Mutations in a nanobody designed against a bacterial glutaredoxin

Target sequence: MDSLILKNQITIFTTTYCPYCTFAKDFLTRNALPFVEIDVTGNTSFREDLVKKTGGRTTVPQIFIGETSIGGYDDLMALSKTNNFEKLLKNAGIMLKNPLD

Starting nanobody sequence: QVQLQESGGGLVQAGGSLRLSCAKSGRGDDILQYGWFRQAPGKEREFVAAISVASGRTNYADSVKGRFTILRDKGMNTAYLQMNSLEPEDTAVYYCAAKAIDESGRGGFEFWGQGTQVTVSS

Computed backbone of the complex, before any changes:
Amino acid sequence: MDSLILKNQITIFTTTYCPYCTFAKDFLTRNALPFVEIDVTGNTSFREDLVKKTGGRTTVPQIFIGETSIGGYDDLMALSKTNNFEKLLKNAGIMLKNPLD
Amino acid sequence: QVQLQESGGGLVQAGGSLRLSCAKSGRGDDILQYGWFRQAPGKEREFVAAISVASGRTNYADSVKGRFTILRDKGMNTAYLQMNSLEPEDTAVYYCAAKAIDESGRGGFEFWGQGTQVTVSS
Repeated sequence: MDSLILKNQITIFTTTYCPYCTFAKDFLTRNALPFVEIDVTGNTSFREDLVKKTGGRTTVPQIFIGETSIGGYDDLMALSKTNNFEKLLKNAGIMLKNPLD
Repeated sequence: QVQLQESGGGLVQAGGSLRLSCAKSGRGDDILQYGWFRQAPGKEREFVAAISVASGRTNYADSVKGRFTILRDKGMNTAYLQMNSLEPEDTAVYYCAAKAIDESGRGGFEFWGQGTQVTVSS
């Protein structure tokens, strides 16, 4: 788990046939925010580890900015409307090139 | 730095209710999430509930769903855990925790209160 969540990247955990995972990836892509996708479909042991790593979150997508778990799609969108989003990106060495769409 | 102080613990009979409070003090850090954890004697600390400050989304352990509610105030200086339909199995020390933006990039719940005892008698 920890080798996949790197402090200088955005990491998104997904499953197959996950509309909110697609929405989250679309948001990151249109804002030129590179990310690494980890598909956890059918991997019960890995999903249990992810619940522990996120502090109890059981759904997908699960999004990390650097080593910080921010939650799912709704959390990403709500956070993106605050000054804290850019702070988290900066702490992970990620610079916004343009204002968020 | 962020300091957290729990209050509201105590003795209650099964079926009763308690509300725990978690007051944040200190300055500097923006809080992303508040969480509640608990530890019963001889057991590992376990997750109870969390709330994301920006979205208001909540998550609960299965064992407390429908009985416990995590809340936050408008200023987000205080988080609450409303505990209803308490059972003897809920007896534990309850800890408030916070996940903040930190330039170290640590992630996870970094700040912890000292704990408050909840005892549910049968």

The site on the glutaredoxin comprises T54 to R57, E67 to S69, and a largely helical stretch that includes D74, D75, A78, L79, T82, N84, K87, L88 and N91. Each chain is numbered sequentially, without an antibody numbering scheme. All structures here are computer models, and all binding effects are predicted from them rather than measured. Each candidate is made from, and compared with, the running best, initially the starting nanobody.

Candidate 1 combines L32S in CDR1 with S55N in CDR2. L32 rests against target L88, and S55 hydrogen-bonds to target D75. The candidate is a far poorer predicted binder and is dropped. It cannot be placed reliably on the target. Loss of a hydrophobic contact or crowding beside D75 could be responsible.

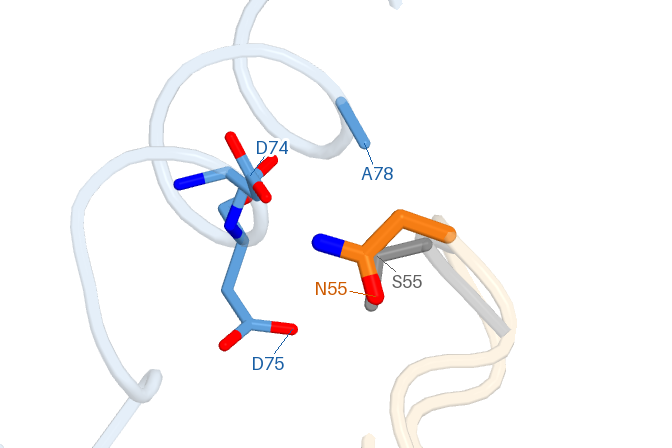
S55N overlaid on the earlier pose near target D74, D75 and A78, with the old side chain gray, the new one orange and target residues blue. These views use one predicted model apiece and draw its polar contacts as dashes; the text goes by what most predictions agree on, which may be fewer bonds.

Candidate 2 carries S52D in CDR2 and E103G in CDR3. S52 hydrogen-bonds to target R57 and D75, while E103 only grazes target N91. The result is a poorer predicted binder, with an uncertain pose. An aspartate may be repelled by D75, although the glycine could also loosen CDR3.

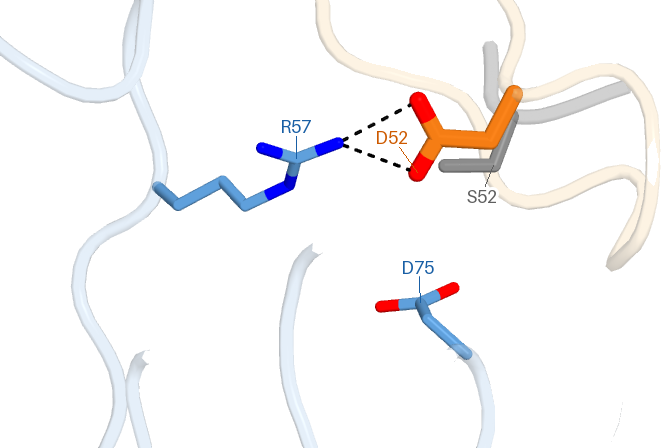
S52D beside target R57 and D75.

In candidate 3, S55G removes the hydroxyl that bonds to target D75, and R106S replaces a CDR3 arginine in faint contact with target E67. This pair makes a poorer predicted binder. No dependable pose emerges. The missing hydroxyl is a plausible cause, but its effect is not separated from that of the lost positive charge.

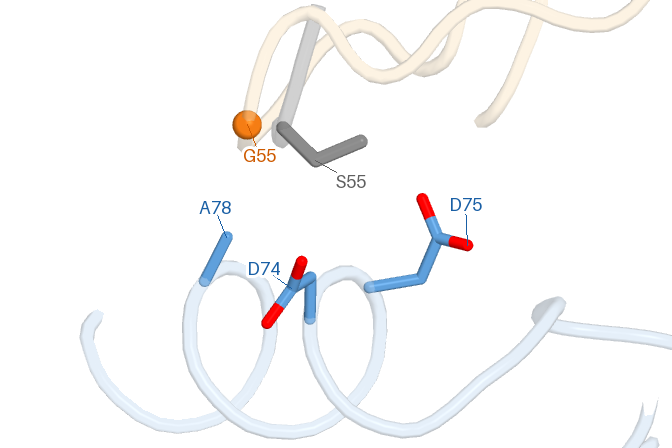
S55G with target D74, D75 and A78.

Candidate 4 introduces E103Q and G107S at CDR3 positions that skim the target, the first at N91 and the second at E67 and T68. It is a comparable predicted binder, and the starting design stays in place. Q103 remains peripheral, and S107 meets target K53. Binder D30 trades its salt bridge with target K87 for a hydrogen bond to N84, so small gains and losses may cancel.

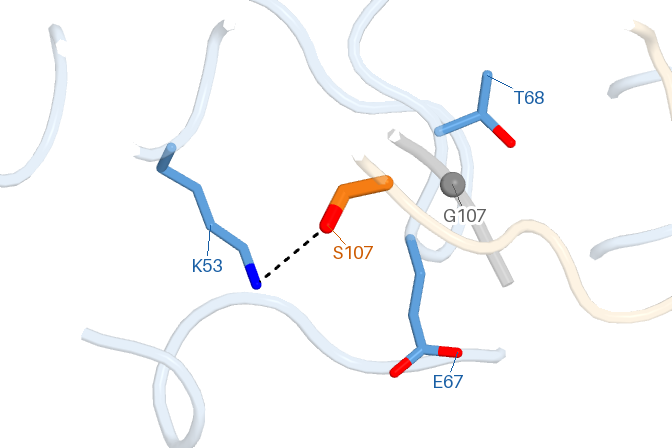
G107S with target K53, E67 and T68.

Candidate 5 pairs I101L with G105P, both in CDR3. I101 lies against target N84, K87 and L88, whereas G105 brushes target E67. A much poorer predicted binder results, and its position on the target is unresolved. Leucine branches farther from the backbone than isoleucine and may fit badly, or proline may force an unsuitable loop shape.

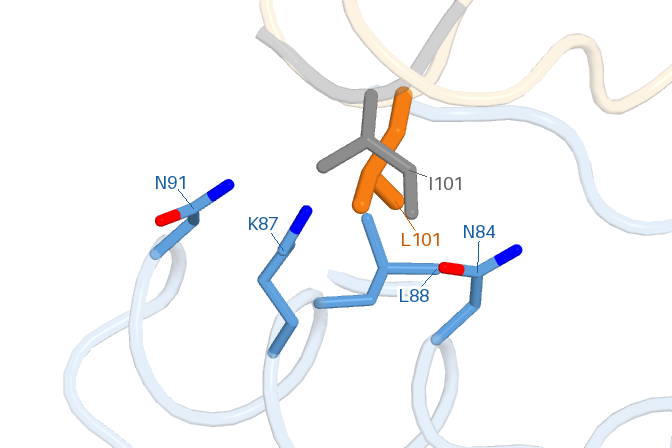
I101L among target N84, K87, L88 and N91.

Candidate 6 makes the single mutation I101V, shortening the side chain that meets target N84, K87 and L88. It is a better predicted binder and becomes the running best. V101 keeps all three contacts and adds a backbone hydrogen bond to target N91, while binder N59 gains one to the backbone of target G55. Valine retains isoleucine's branching with less bulk, which probably lets the loop settle against the helix.

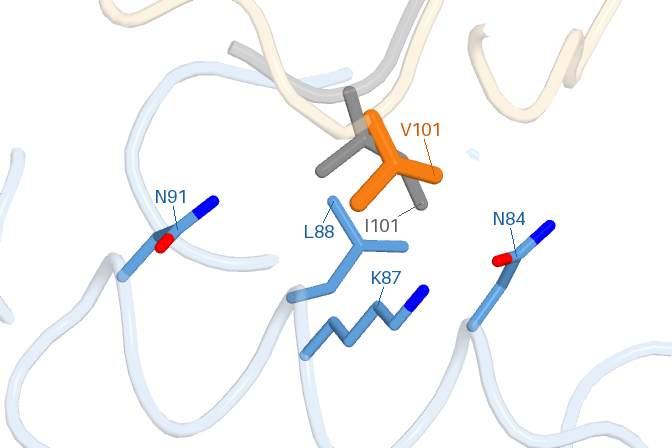
I101V among target N84, K87, L88 and N91.

Candidate 7 alters CDR1 with D30L and L32P. D30 contacts target N84 and forms a salt bridge with K87, and L32 leans on target L88. The predicted binder is far poorer, with no trustworthy pose. The pair removes a charge partner and a leucine contact, and proline may also distort the loop.

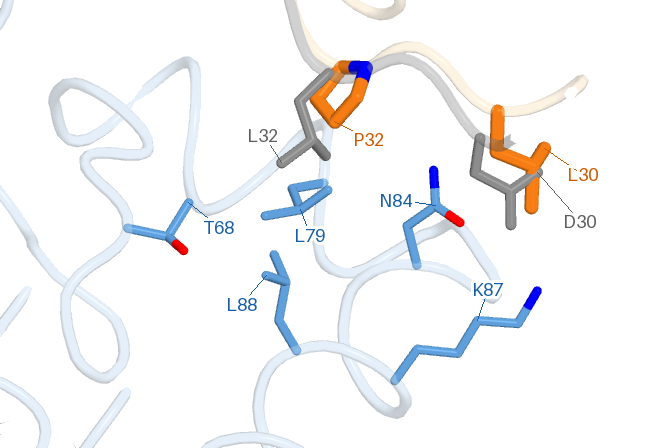
D30L and L32P overlaid on the earlier pose, with target T68, L79, N84, K87 and L88.

Candidate 8 places two valines in CDR3, K99V and G105V. K99 hydrogen-bonds to the backbone of target S69, and G105 sits at the margin near target E67. It too is a much poorer predicted binder, without a reliable placement. A valine side chain cannot donate the bond to S69, and at 105 it may restrict a turn that needs glycine.

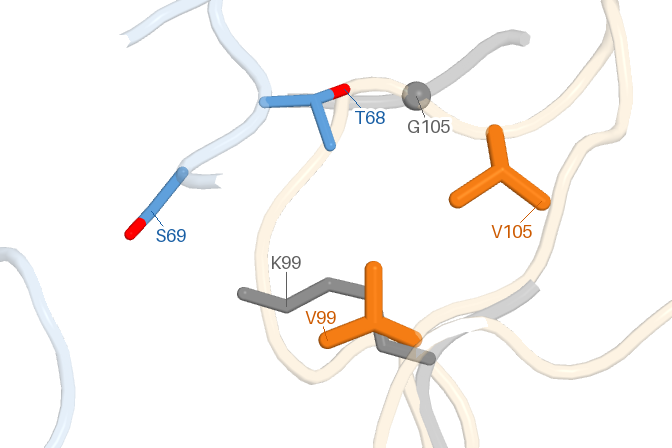
K99V and G105V, with target T68 and S69.

Candidate 9 combines D30N, at the salt bridge to target K87, with V101L, at the residue contacting target N84, K87, L88 and N91. This gives a far poorer predicted binder whose pose is uncertain. Leucine at 101 has now appeared in two such candidates, suggesting a shape mismatch, although each carries a second mutation.

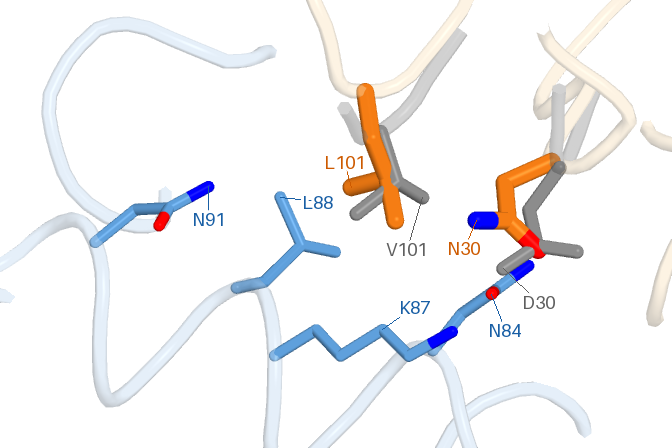
V101L and D30N, with target N84, K87, L88 and N91.

Candidate 10 carries K99Q and D102V. K99 bonds to the backbone of target S69, while D102 in CDR3 has no consistent target contact in the running best. As a better predicted binder, the candidate takes over as the running best. Q99 preserves the S69 bond, and the V102 backbone hydrogen-bonds to target N91. Binder R57 gains a salt bridge with target D75, and binder N59 loses its bond to target G55. A neutral donor evidently suffices at 99, and valine may steady the backbone at 102, but neither can be credited alone.

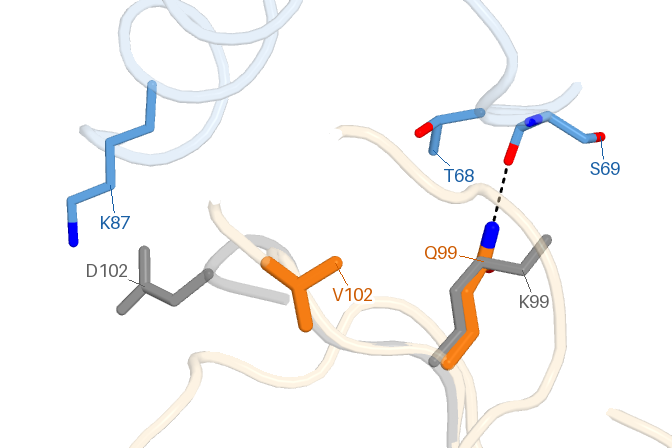
K99Q and D102V, with target T68, S69 and K87.

Candidate 11 introduces Q33E in CDR1 and S52T in CDR2. Both old residues meet target R57, Q33 by simple contact and S52 through a hydrogen bond. The pair yields a better predicted binder, and both mutations are carried forward. E33 forms a salt bridge with that arginine, while T52 keeps the hydrogen bond and presses against target D75. Binder L32 adds contact with target N84, and binder D30 loses its close contact with N84 and its bridge to K87. Charge pairing and threonine's extra methyl group may both contribute.

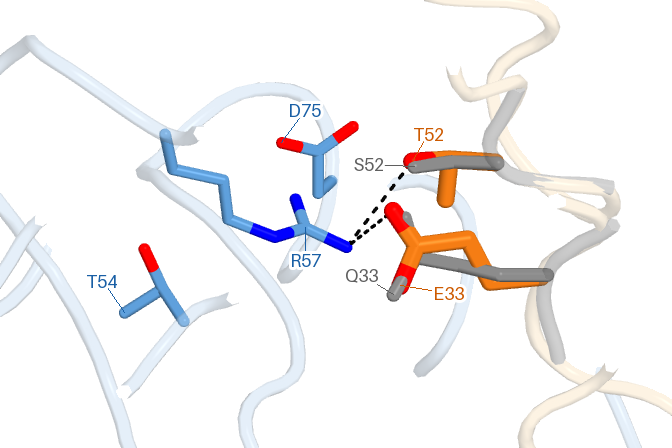
S52T and Q33E, with target T54, R57 and D75.

Candidate 12 tests Q99R alone. Q99 lies against target T68 and bonds to the backbone of S69. The candidate is a poorer predicted binder, so glutamine stays. R99 bonds instead to the backbone of target T54 and brings its positive charge close to target R57. Lysine made the S69 bond earlier, so the likely problem is where arginine's longer side chain puts its charge.

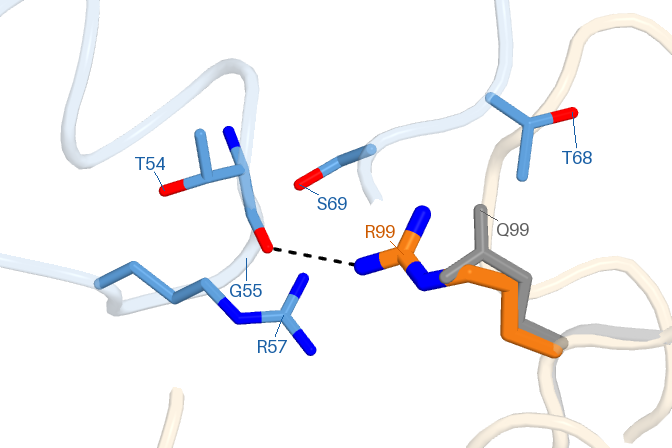
Q99R with target T54, G55, R57, T68 and S69.

Candidate 13 makes N59S in CDR2, where the asparagine only lightly contacts target G56 and R57. It is a far poorer predicted binder. S59 has the same faint contacts, and binder D30 even regains its salt bridge with target K87. The contacts do not explain the decline.

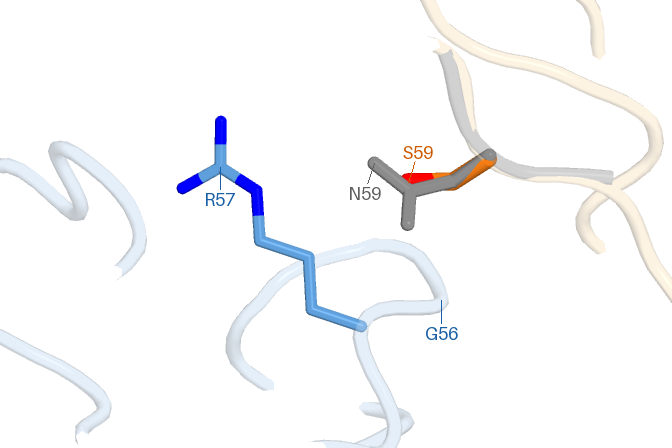
N59S near target G56 and R57.

Candidate 14 combines V102L and S104D in CDR3. The V102 backbone bonds to target N91, and S104 has no regular partner on the target. The outcome is a much poorer predicted binder. L102 keeps the bond, and D104 stays clear of the target. Binder D30 recovers its bridge to target K87, while binder T52 loses its contact with target D75. These small shifts hardly account for so large an effect.

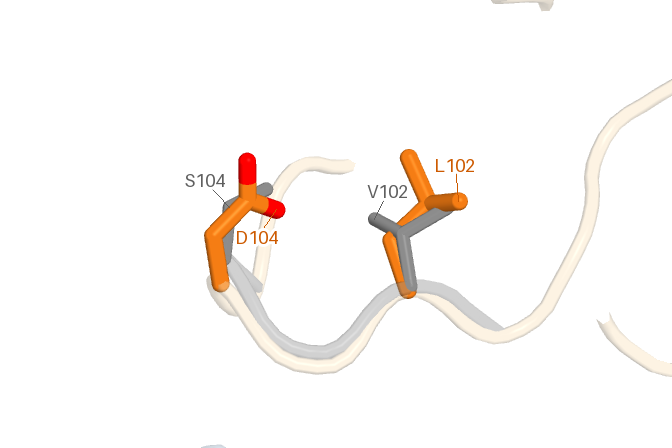
V102L and S104D, with no target residue close enough to be drawn.

Candidate 15 carries D30I and L32G. D30 now only grazes target N84, whereas L32 rests against both N84 and L88. This is a far poorer predicted binder, and no convincing pose is found. Removing the leucine side chain is the likelier cause, since all three candidates that replace it fare very badly, though none isolates it.

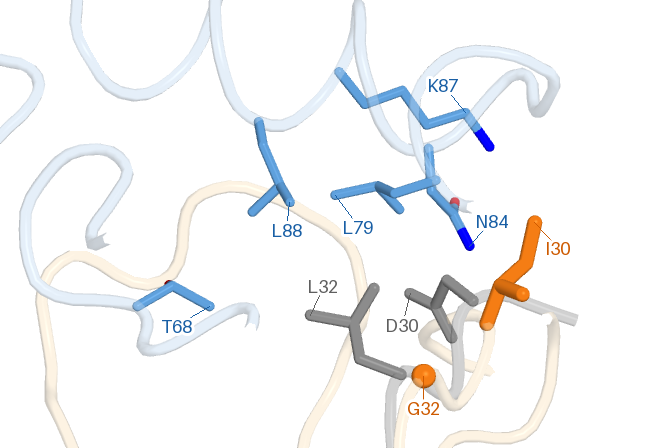
L32G and D30I overlaid on the earlier pose, with target T68, L79, N84, K87 and L88.

Candidate 16 makes the single mutation G105R, at a glycine that brushes target E67 and T68. Despite the nearby acidic residue, it is a far poorer predicted binder, with no settled pose. Together with the proline and valine candidates, this suggests that the position needs glycine's small size or backbone freedom.

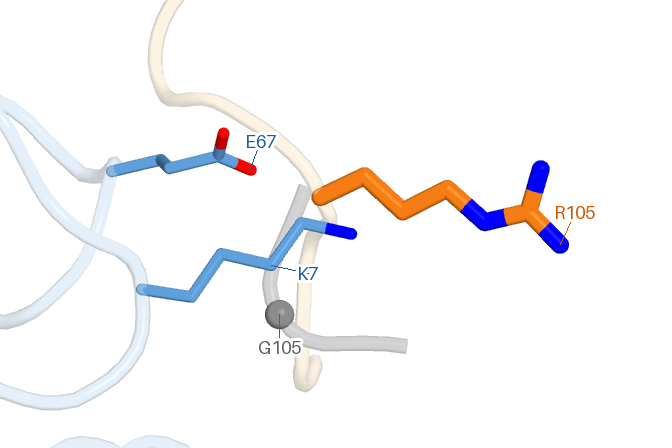
G105R overlaid on the earlier pose, with target K7 and E67.

The best design overall is candidate 11, which carries Q33E, S52T, K99Q, I101V and D102V. It is a far better predicted binder than the start, and its interface is modelled with confidence.

Final nanobody sequence: QVQLQESGGGLVQAGGSLRLSCAKSGRGDDILEYGWFRQAPGKEREFVAAITVASGRTNYADSVKGRFTILRDKGMNTAYLQMNSLEPEDTAVYYCAAQAVVESGRGGFEFWGQGTQVTVSS

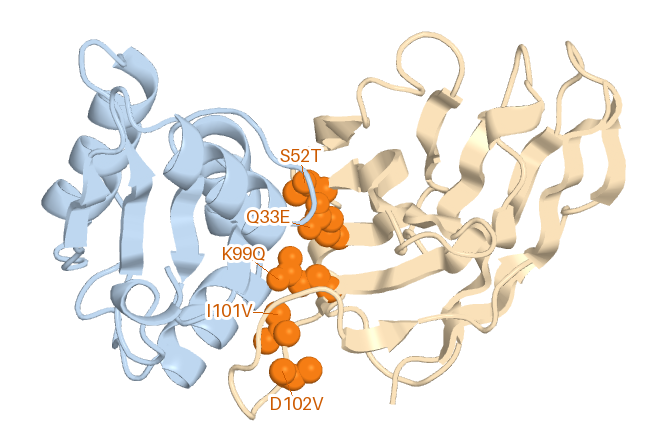
The final complex, with the target pale blue, the binder pale orange and the side chains that differ from the start shown as orange spheres.

Against this target, the predictions favor hydrophobic side chains of particular shapes at target N84 and L88, namely leucine at binder position 32 and valine at 101. Around target R57 and D75, they favor complementary charges and small hydroxyl residues: E33 and T52 meet the arginine, while T52, S55 and binder R57 meet the aspartate. A neutral donor, Q99, suits the backbone of target S69, and V102 offers its own backbone to target N91. Binder F47 covers target G55 and G56, and binder A54 meets target A78 and L79, although neither is varied.

The predictions also favor retaining N59 and G105 despite their light contacts, whereas the D30 salt bridge to target K87 appears dispensable. Arginine at 99 or 105 and serine at 59 are each disfavored on their own. Evidence from paired mutations, which is less certain, argues against replacing L32 or S55, placing aspartate at 52, using leucine at 101, or combining V102L with S104D.